Antibody substitutions against a bacterial helix-turn-helix protein

The target is a bacterial helix-turn-helix protein: MELTSIGKNIRKFRHALSLRLEDLAEKAGLSVNYVGALERGEKFPSLGSFILIANALEVSADLLLADVLTAGYTVKESLLAEKLDGLSVPQRNQVYTVLDALLQTIQ

The starting antibody Fv, with heavy (H:) and light (L:) chains each numbered sequentially: VH: QITLKESGPTLVKPTQTLTLTCTVSGFSGGYPTDNWIRQPPGKALEWLGVIGPLGSTKYNAAFMSRLTITKDNSKNQVVLTMNNMDPVDTATYYCARITLSPDGNTFAYWGQGTLVTVSS VL: DIQMTQSPSSLSASVGDRVTITCKASQDVEKYLAWYQQKPGKAPKLLIYDASTRATGVPDRFSGSGYGTDFTFTISSLQPEDIATYFCQQSDYSPPTFGQGTKLEIK

This is the structural model for those sequences.
């Protein structure tokens, strides 16, 4: 089990928000040393710390766990992917256009 | 395929407030962050700030006293407000999006840019 | 802030030539370095991320290498459409920062 991927994903999402390590630690209410150790894979987060980090990074838990979970959101996307496999590129783009429009109305 | 487009005034007088809107259309997937980046004529790009998927912001310390980035309720517009403009702020202003995808977390999607000139 | 220094500031080469541009970061940015192409009046286009990974749709004549502070961007066989300014950018530190650019011209 490659649990260092959780730390790598924490860093990846922190970079996407242009946060320094200190900024993420402050947002999550955790020490800088602890968040640093998590990113380097030297420690594993408790469930509480994991939730605080996911919320501070504004991502779902599934994205932080994407490289270690076998069943997370991949199952739902896999079923959609199977339905799309028989479609041409223009047909797939049409499906995605409808999804985007639908998502806009739900907000 | 997503498209970003900047809109707003192209001429601003010193001390005035600049408001630029980035309109995002299409679907990019993931948890995008939206950024404002500017390029003064003949100079390097300068990152101004970012707004996250749920509205948290981070600003470049050099500009943070006069810079605000907000999202429209529709999540499809990102607004830059920059107070007290000065001629040195003359630049092309871009919005750019990072998506958390296999293509990495870099500025993969850019608007066309809009030139803002600050002069009397 | 991390200073990104490119070399050379401009260069002129013939179609078919191998072109090399370097970028030096003032501090260790690990692999978190990108290369962009910018044509006059246009937005930057991402070519390389994570130092060496080509973005989707980028021709294989474009490549990058390096880790830490010293990075190299290469065009293996220059084409007429490659006339542009090329920039490096680091994303390991906040704020993300860009090189001053290298203007590439065809003889």
């Amino acid at each position: 089990m490659e649990l260092t991927s959780i730390g790598k994903n924490i860093r990846k999402f922190r970079h996407a928000l242009s946060l320094r390590l200190e900024d993420l630690a402050e947002k999550a209410g955790l020490s800088v040393n602890y968040v640093g150790a998590l990113e380097r894979g030297e420690k594993f987060p408790s469930l509480g710390s994991f939730i605080l980090i996911a919320n501070a990074l504004e991502v779902s838990a599934d994205l932080l766990l994407a490289d270690v979970l076998t069943a997370g959101y991949t199952v739902k996307e896999s079923l959609l992917a199977e339905k799309l496999d028989g479609l041409s590129v223009p047909q797939r783009n049409q499906v995605y256009t409808v999804l985007d429009a639908l998502l806009q109305t739900i907000q | 395929q997503i498209t970003l487009k900047e809109s707003g005034p192209t001429l601003v007088k010193p001390t005035q407030t600049l408001t630029l809107t980035c309109t995002v259309s299409g679907f990019s997937g993931g948890y995008p962050t939206d950024n404002w980046i500017r390029q003064p004529p003949g100079k390097a790009l300068e990152w101004l700030g970012v707004i996250g998927p749920l509205g948290s912001t981070k600003y470049n310390a050099a500009f943070m006293s006069r810079l605000t980035i907000t999202k429209d309720n529709s999540k499809n517009q990102v607004v830059l407000t920059m107070n007290n403009m000065d001629p040195v702020d003359t630049a092309t202003y871009y919005c750019a999006r990072i998506t958390l995808s296999p293509d990495g977390n870099t500025f993969a999607y850019w608007g066309q840019g809009t030139l803002v000139t600050v002069s009397s | 802030d991390i200073q990104m220094t490119q070399s050379p500031s401009s260069l002129s080469a013939s179609v078919g030539d191998r072109v090399t541009i370097t970028c030096k970061a003032s501090q260790d940015v690990e692999k978190y370095l990108a290369w962009y192409q910018q044509k006059p009046g246009k937005a930057p286009k991402l070519l390389i991320y994570d130092a060496s990974t080509r973005a989707t749709g980028v021709p294989d004549r474009f490549s990058g290498s390096g880790y830490g502070t010293d990075f190299t961007f290469t065009i293996s066989s220059l084409q007429p459409e490659d006339i542009a300014t090329y920039f490096c950018q680091q994303s390991d530190y906040s704020p993300p920062t860009f090189g001053q650019g290298t203007k590439l011209e065809i003889k």

All structures and outcomes here come from computed predictions, not from measurements of binding.

Round 1. Problem: H:T106, in CDR-H3, has no lasting contact with the target. What does H:T106L do? Solution: It is predicted to boost binding greatly and becomes the baseline. Leucine makes no lasting contact either, but the binder repositions. H:Y31 now meets target F13 and A16 and hydrogen-bonds to the target L57 backbone, while H:T33, H:P53 and H:I98 lose some packing. The benefit is probably indirect, arising from how the loops sit.

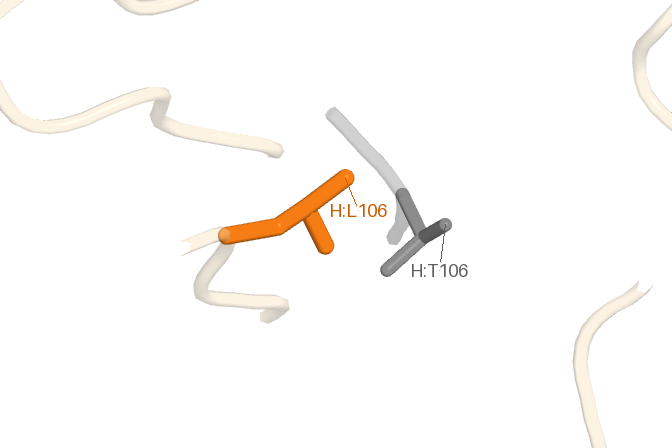
H:T106L, with the old binder overlaid on the new pose, the old side chain gray and the new orange; target residues, blue in close-ups, are too distant to appear. Each close-up shows one of several predicted models, with close polar atoms joined by dashes; the description keeps to bonds found in a majority of the models.

Round 2. Problem: H:S56, in CDR-H2, hydrogen-bonds to target E58 through both side chain and backbone, while H:T99, in CDR-H3, has no stable partner. What follows from H:S56T/H:T99I? Solution: The pair is predicted to boost binding, and both substitutions join the baseline. H:T56 keeps those bonds, adds one to target K27 and packs against both residues; H:I99 stays unengaged. Threonine's extra methyl may help position its hydroxyl, though an indirect contribution from isoleucine cannot be excluded.

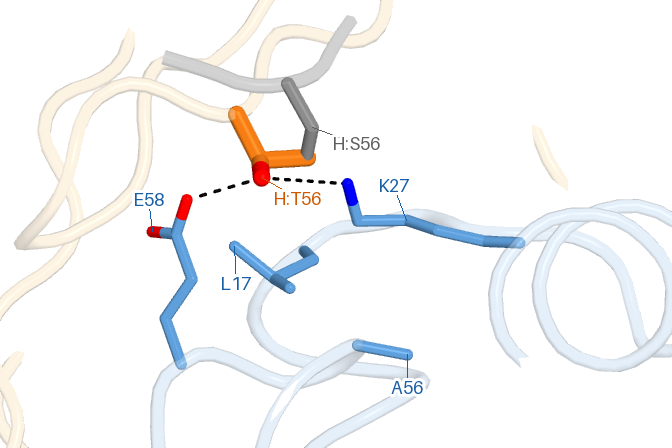
H:S56T beside target L17, K27, A56 and E58.

Round 3. Problem: H:T56 bonds to and rests against target K27 and E58, and L:D92, in CDR-L3, hydrogen-bonds to target H15. How does H:T56L/L:D92F fare? Solution: It is predicted to diminish binding, so the baseline stands. Leucine touches target L17, K27 and E58, phenylalanine lies against target H15, and the L:S91 backbone gains a bond to that histidine. Neither new side chain can hydrogen-bond, which may outweigh the added packing.

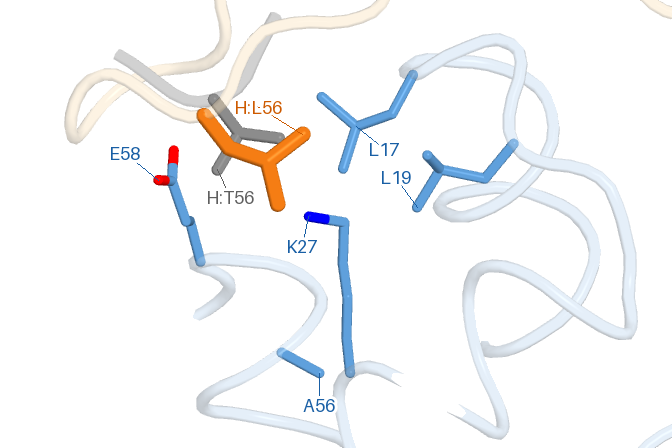
H:T56L among target L17, L19, K27, A56 and E58.

Round 4. Problem: H:I98, in CDR-H3, has no persistent target contact in the baseline. What is the effect of H:I98R? Solution: Diminished binding is predicted, and isoleucine stays. Arginine finds no target partner either, so contacts do not explain the result. A long, charged side chain may fit poorly within the antibody here.

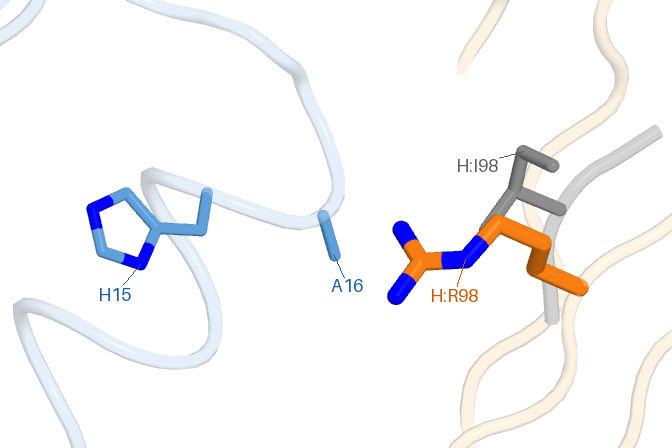
H:I98R near target H15 and A16.

Round 5. Problem: Neither H:P32, in CDR-H1, nor H:N105, in CDR-H3, consistently touches the target. What happens with H:P32A/H:N105G? Solution: Together they are predicted to boost binding, and both are carried forward. Neither new residue engages the target, and H:Y31 loses its packing with target A16, so the contacts offer no explanation. One or both substitutions may let the loops settle more comfortably.

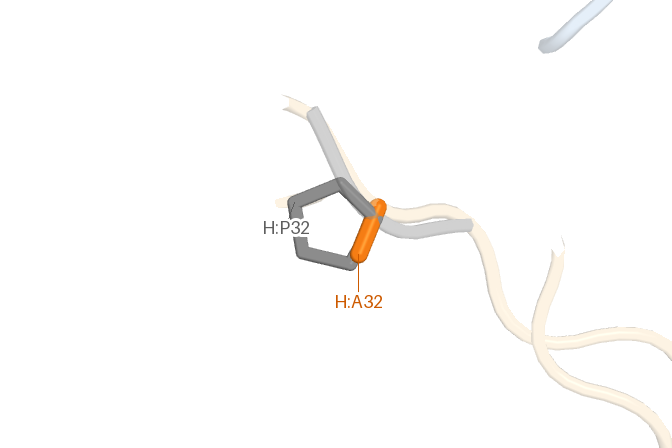
H:P32A, with the old binder overlaid on the new pose and no target residue near enough to draw.

Round 6. Problem: L:D92 hydrogen-bonds to target H15 through its side chain and backbone. What does removing its charge with L:D92N do? Solution: Predicted binding is essentially unchanged, and the baseline keeps aspartate. Asparagine retains the side-chain bond, although the backbone bond disappears, as does contact between H:F27 and target Y96. A neutral polar partner appears sufficient for this histidine.

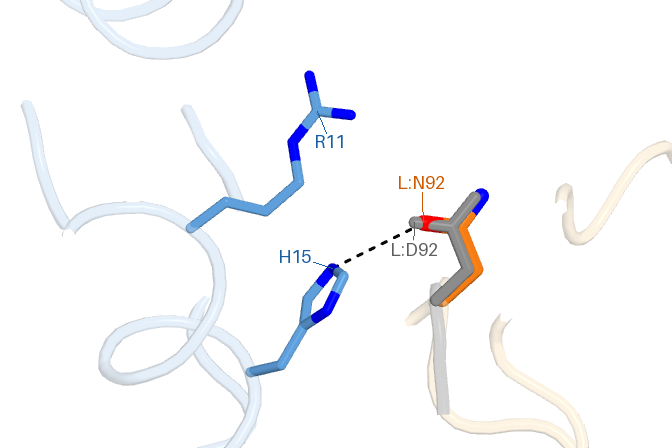
L:D92N beside target R11 and H15.

Round 7. Problem: H:T56 engages target K27 and E58, whereas H:G105 has no regular target contact. What comes of H:T56S/H:G105L? Solution: The combination is predicted to diminish binding sharply and is dropped. Serine still bonds to target E58 but gives up threonine's packing and its bond to target K27, and H:K58 loses contact with target S18. Leucine gains no partner and might strain CDR-H3, so either substitution could contribute.

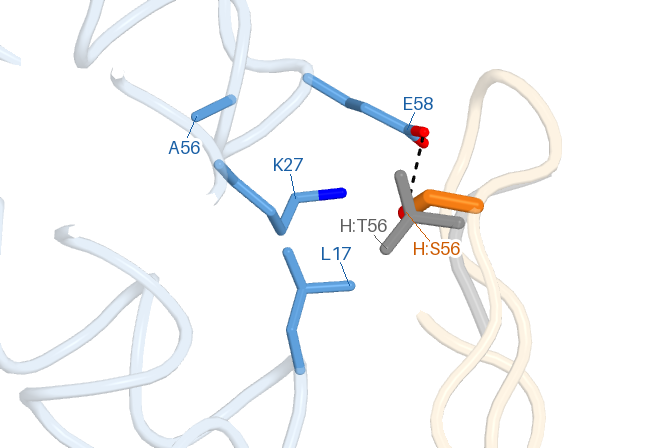
H:T56S with target L17, K27, A56 and E58.

Round 8. Problem: H:T33, in CDR-H1, rests on target A16 and hydrogen-bonds to its backbone, while H:T56 holds target K27 and E58. How does H:T33I/H:T56S compare? Solution: It is predicted to diminish binding, and both threonines remain. Isoleucine still touches target A16 but has no hydroxyl for the bond, and serine keeps only the bonds to target E58. Lost polar contacts at either site are a plausible cause.

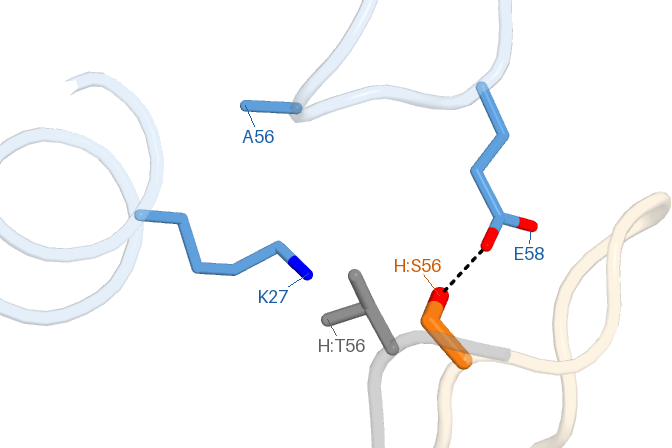
H:T56S facing target K27, A56 and E58.

Round 9. Problem: H:F27, in CDR-H1, lies against target Y96, and L:S94, in CDR-L3, hydrogen-bonds to the target S18 backbone. What does H:F27W/L:S94Y bring? Solution: The prediction is diminished binding, leaving the baseline in place. Tryptophan makes no lasting contact, and tyrosine trades the serine's bond for packing against target R20. That lost bond or the added bulk at either site may be responsible.

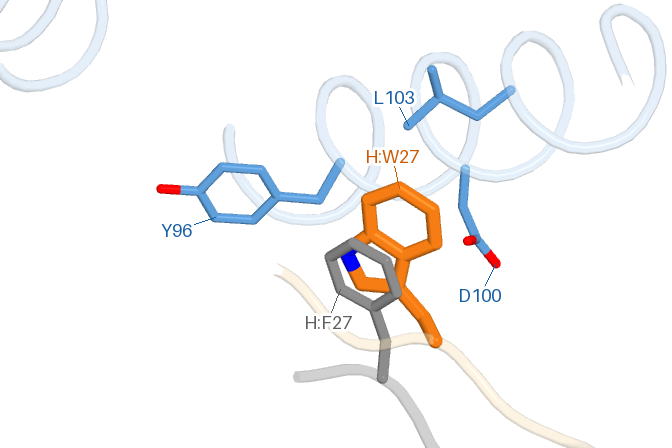
H:F27W near target Y96, D100 and L103.

Round 10. Problem: H:A32 has no stable target partner, and H:T56 contacts target K27 and E58. What if H:A32P/H:T56S restores the starting residues? Solution: This is predicted to diminish binding greatly and is not kept. Serine again loses target K27, and although proline makes no contact, the binder moves. H:Y31 leaves target F13 and L57 for S60 and L63, H:T33 reaches target L17, and H:F27 leaves target Y96. Proline's rigidity may displace the neighbouring tyrosine, compounding the losses at H:56.

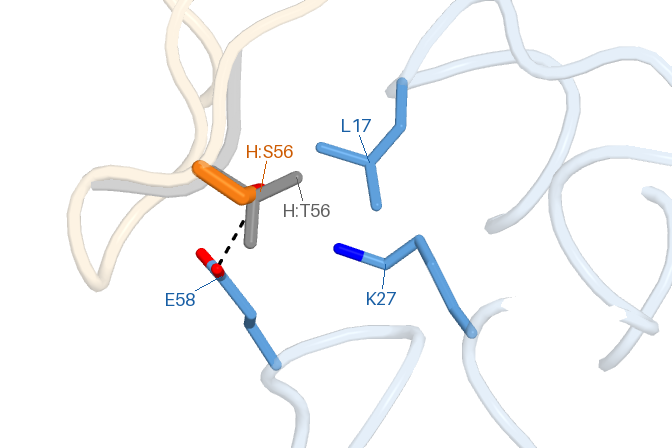
H:T56S with target L17, K27 and E58, the old binder overlaid on the new pose.

Round 11. Problem: The ring of H:F27 touches target Y96. How does the smaller side chain of H:F27V perform? Solution: Binding is predicted to stay about level, and the baseline retains phenylalanine. Valine has no persistent target contact, which suggests that this aromatic pairing contributes little.

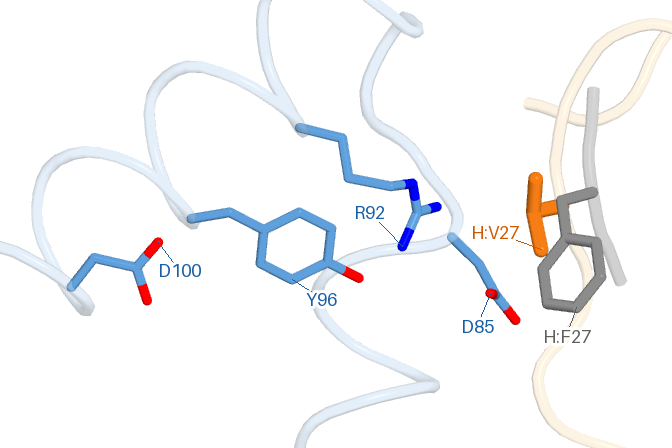
H:F27V with target D85, R92, Y96 and D100.

Round 12. Problem: H:Y31 nestles against target F13, E58 and V59 and bonds to the target L57 backbone; L:S91, in CDR-L3, only grazes target H15. What results from H:Y31F/L:S91K? Solution: The pair is predicted to diminish binding and is set aside. Phenylalanine holds none of the tyrosine's contacts, the binder repositions, and lysine still just brushes target H15. The tyrosine hydroxyl probably anchors its ring, although the lysine's effect is not separated.

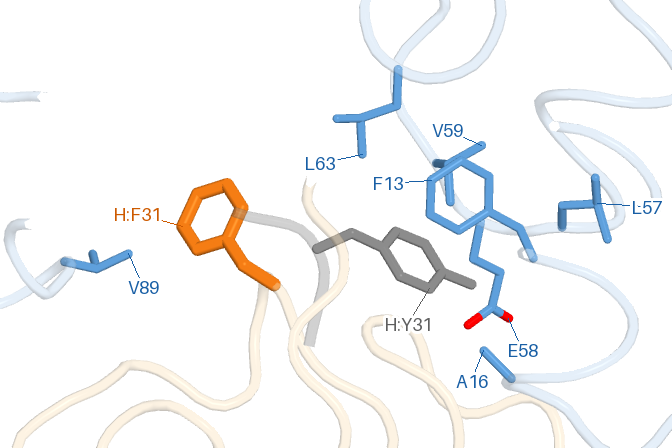
H:Y31F amid target residues including F13, L57, E58 and V59.

Round 13. Problem: H:F27 meets target Y96, and H:T56 bonds to target K27 and E58. Where does H:F27G/H:T56Y lead? Solution: Strongly diminished binding is predicted, so neither is adopted. Glycine makes no contact. Tyrosine lies against target L19, K27 and E58 and keeps the backbone bond, but the side-chain bonds vanish. Since valine was tolerated at H:27, the change at H:56 is a likely cause, though glycine could also loosen CDR-H1.

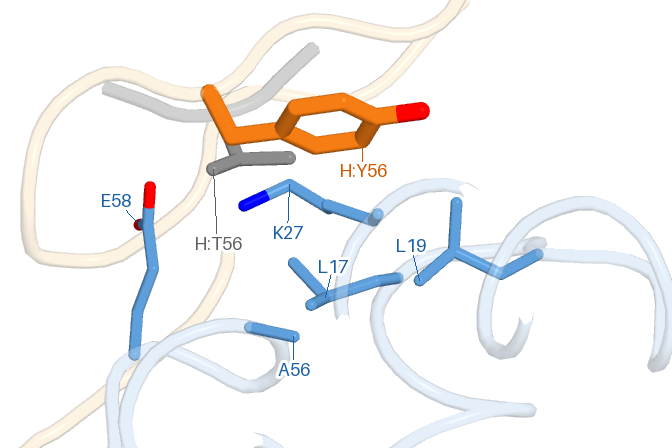
H:T56Y among target L17, L19, K27, A56 and E58.

Round 14. Problem: H:T33 touches target A16 and bonds to its backbone, while H:P102, in CDR-H3, rests on target L63. What does H:T33H/H:P102Y change? Solution: It is predicted to diminish binding markedly, and the baseline holds. Histidine contacts target A16 and L17 without the bond, and tyrosine merely skims target K12. The binder shifts, gaining bonds to target K12 and H15 but pulling H:Y31 from target L57 and V59. The larger rings may not fit the previous arrangement.

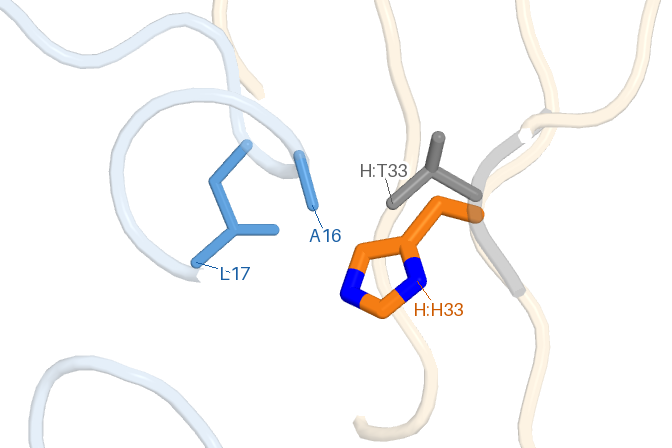
H:T33H beside target A16 and L17, the old binder overlaid on the new pose.

Round 15. Problem: In CDR-L1, L:E30 forms a salt bridge with target R11, and L:Y32 lies against target R11 and H15. How does L:E30D/L:Y32K turn out? Solution: These substitutions are predicted to diminish binding and are discarded. The pose changes, aspartate makes no bridge, and lysine touches only target H15. Aspartate may be too short, while lysine replaces an aromatic surface with a positive charge near the arginine.

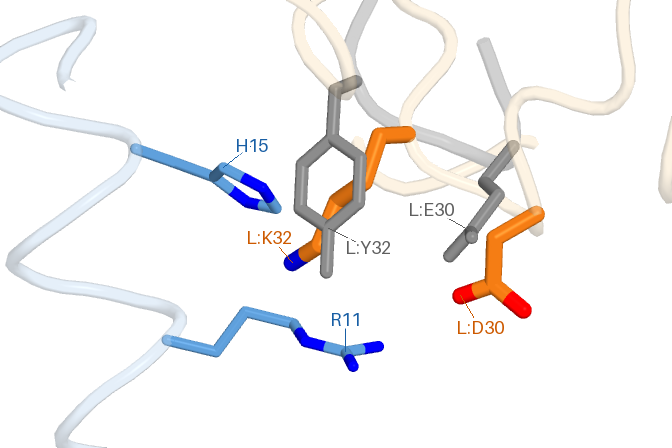
L:E30D/L:Y32K with target R11 and H15.

The best design overall is the baseline from round 5, carrying H:P32A/H:S56T/H:T99I/H:N105G/H:T106L, which together are predicted to boost binding greatly over the start, with a confidently modelled interface.

Its sequence is: VH: QITLKESGPTLVKPTQTLTLTCTVSGFSGGYATDNWIRQPPGKALEWLGVIGPLGTTKYNAAFMSRLTITKDNSKNQVVLTMNNMDPVDTATYYCARIILSPDGGLFAYWGQGTLVTVSS VL: DIQMTQSPSSLSASVGDRVTITCKASQDVEKYLAWYQQKPGKAPKLLIYDASTRATGVPDRFSGSGYGTDFTFTISSLQPEDIATYFCQQSDYSPPTFGQGTKLEIK

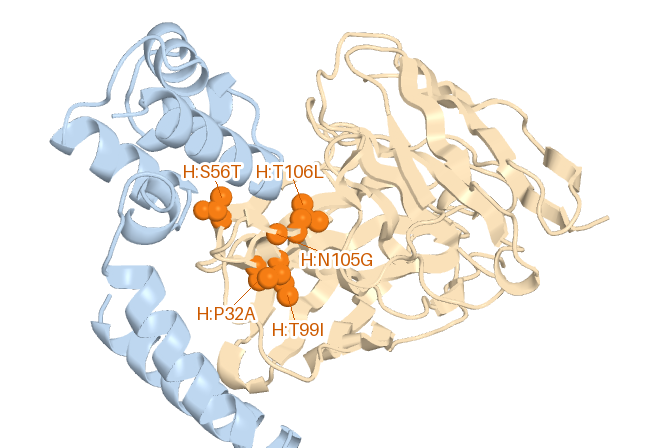
The final complex, with the target pale blue, the binder pale orange and side chains that differ from the start as orange spheres.

Against this target, the predictions favor well-placed hydrogen bonds supported by packing. On the heavy chain, they favor threonine at H:56 for target K27 and E58, tyrosine at H:31 for target F13, V59 and the L57 backbone, and threonine at H:33 for the target A16 backbone. On the light chain, they favor glutamate at L:30 and an aromatic ring at L:32 around target R11, aspartate or asparagine at L:92 for target H15, and serine at L:94 for the target S18 backbone. Most of these preferences are inferred from paired substitutions. The modelled interface also includes H:V50 and H:L100 against hydrophobic target L17 and F13, respectively, and a salt bridge from H:K58 to target D23, all untested by substitution.

Away from direct contact, the predictions favor leucine at H:106, isoleucine over arginine at H:98, and alanine at H:32 together with glycine at H:105, while H:27 accepts valine as well as phenylalanine. They favor avoiding bulky replacements for small hydrogen-bonding side chains, and avoiding changes that pull H:Y31 away from the target backbone.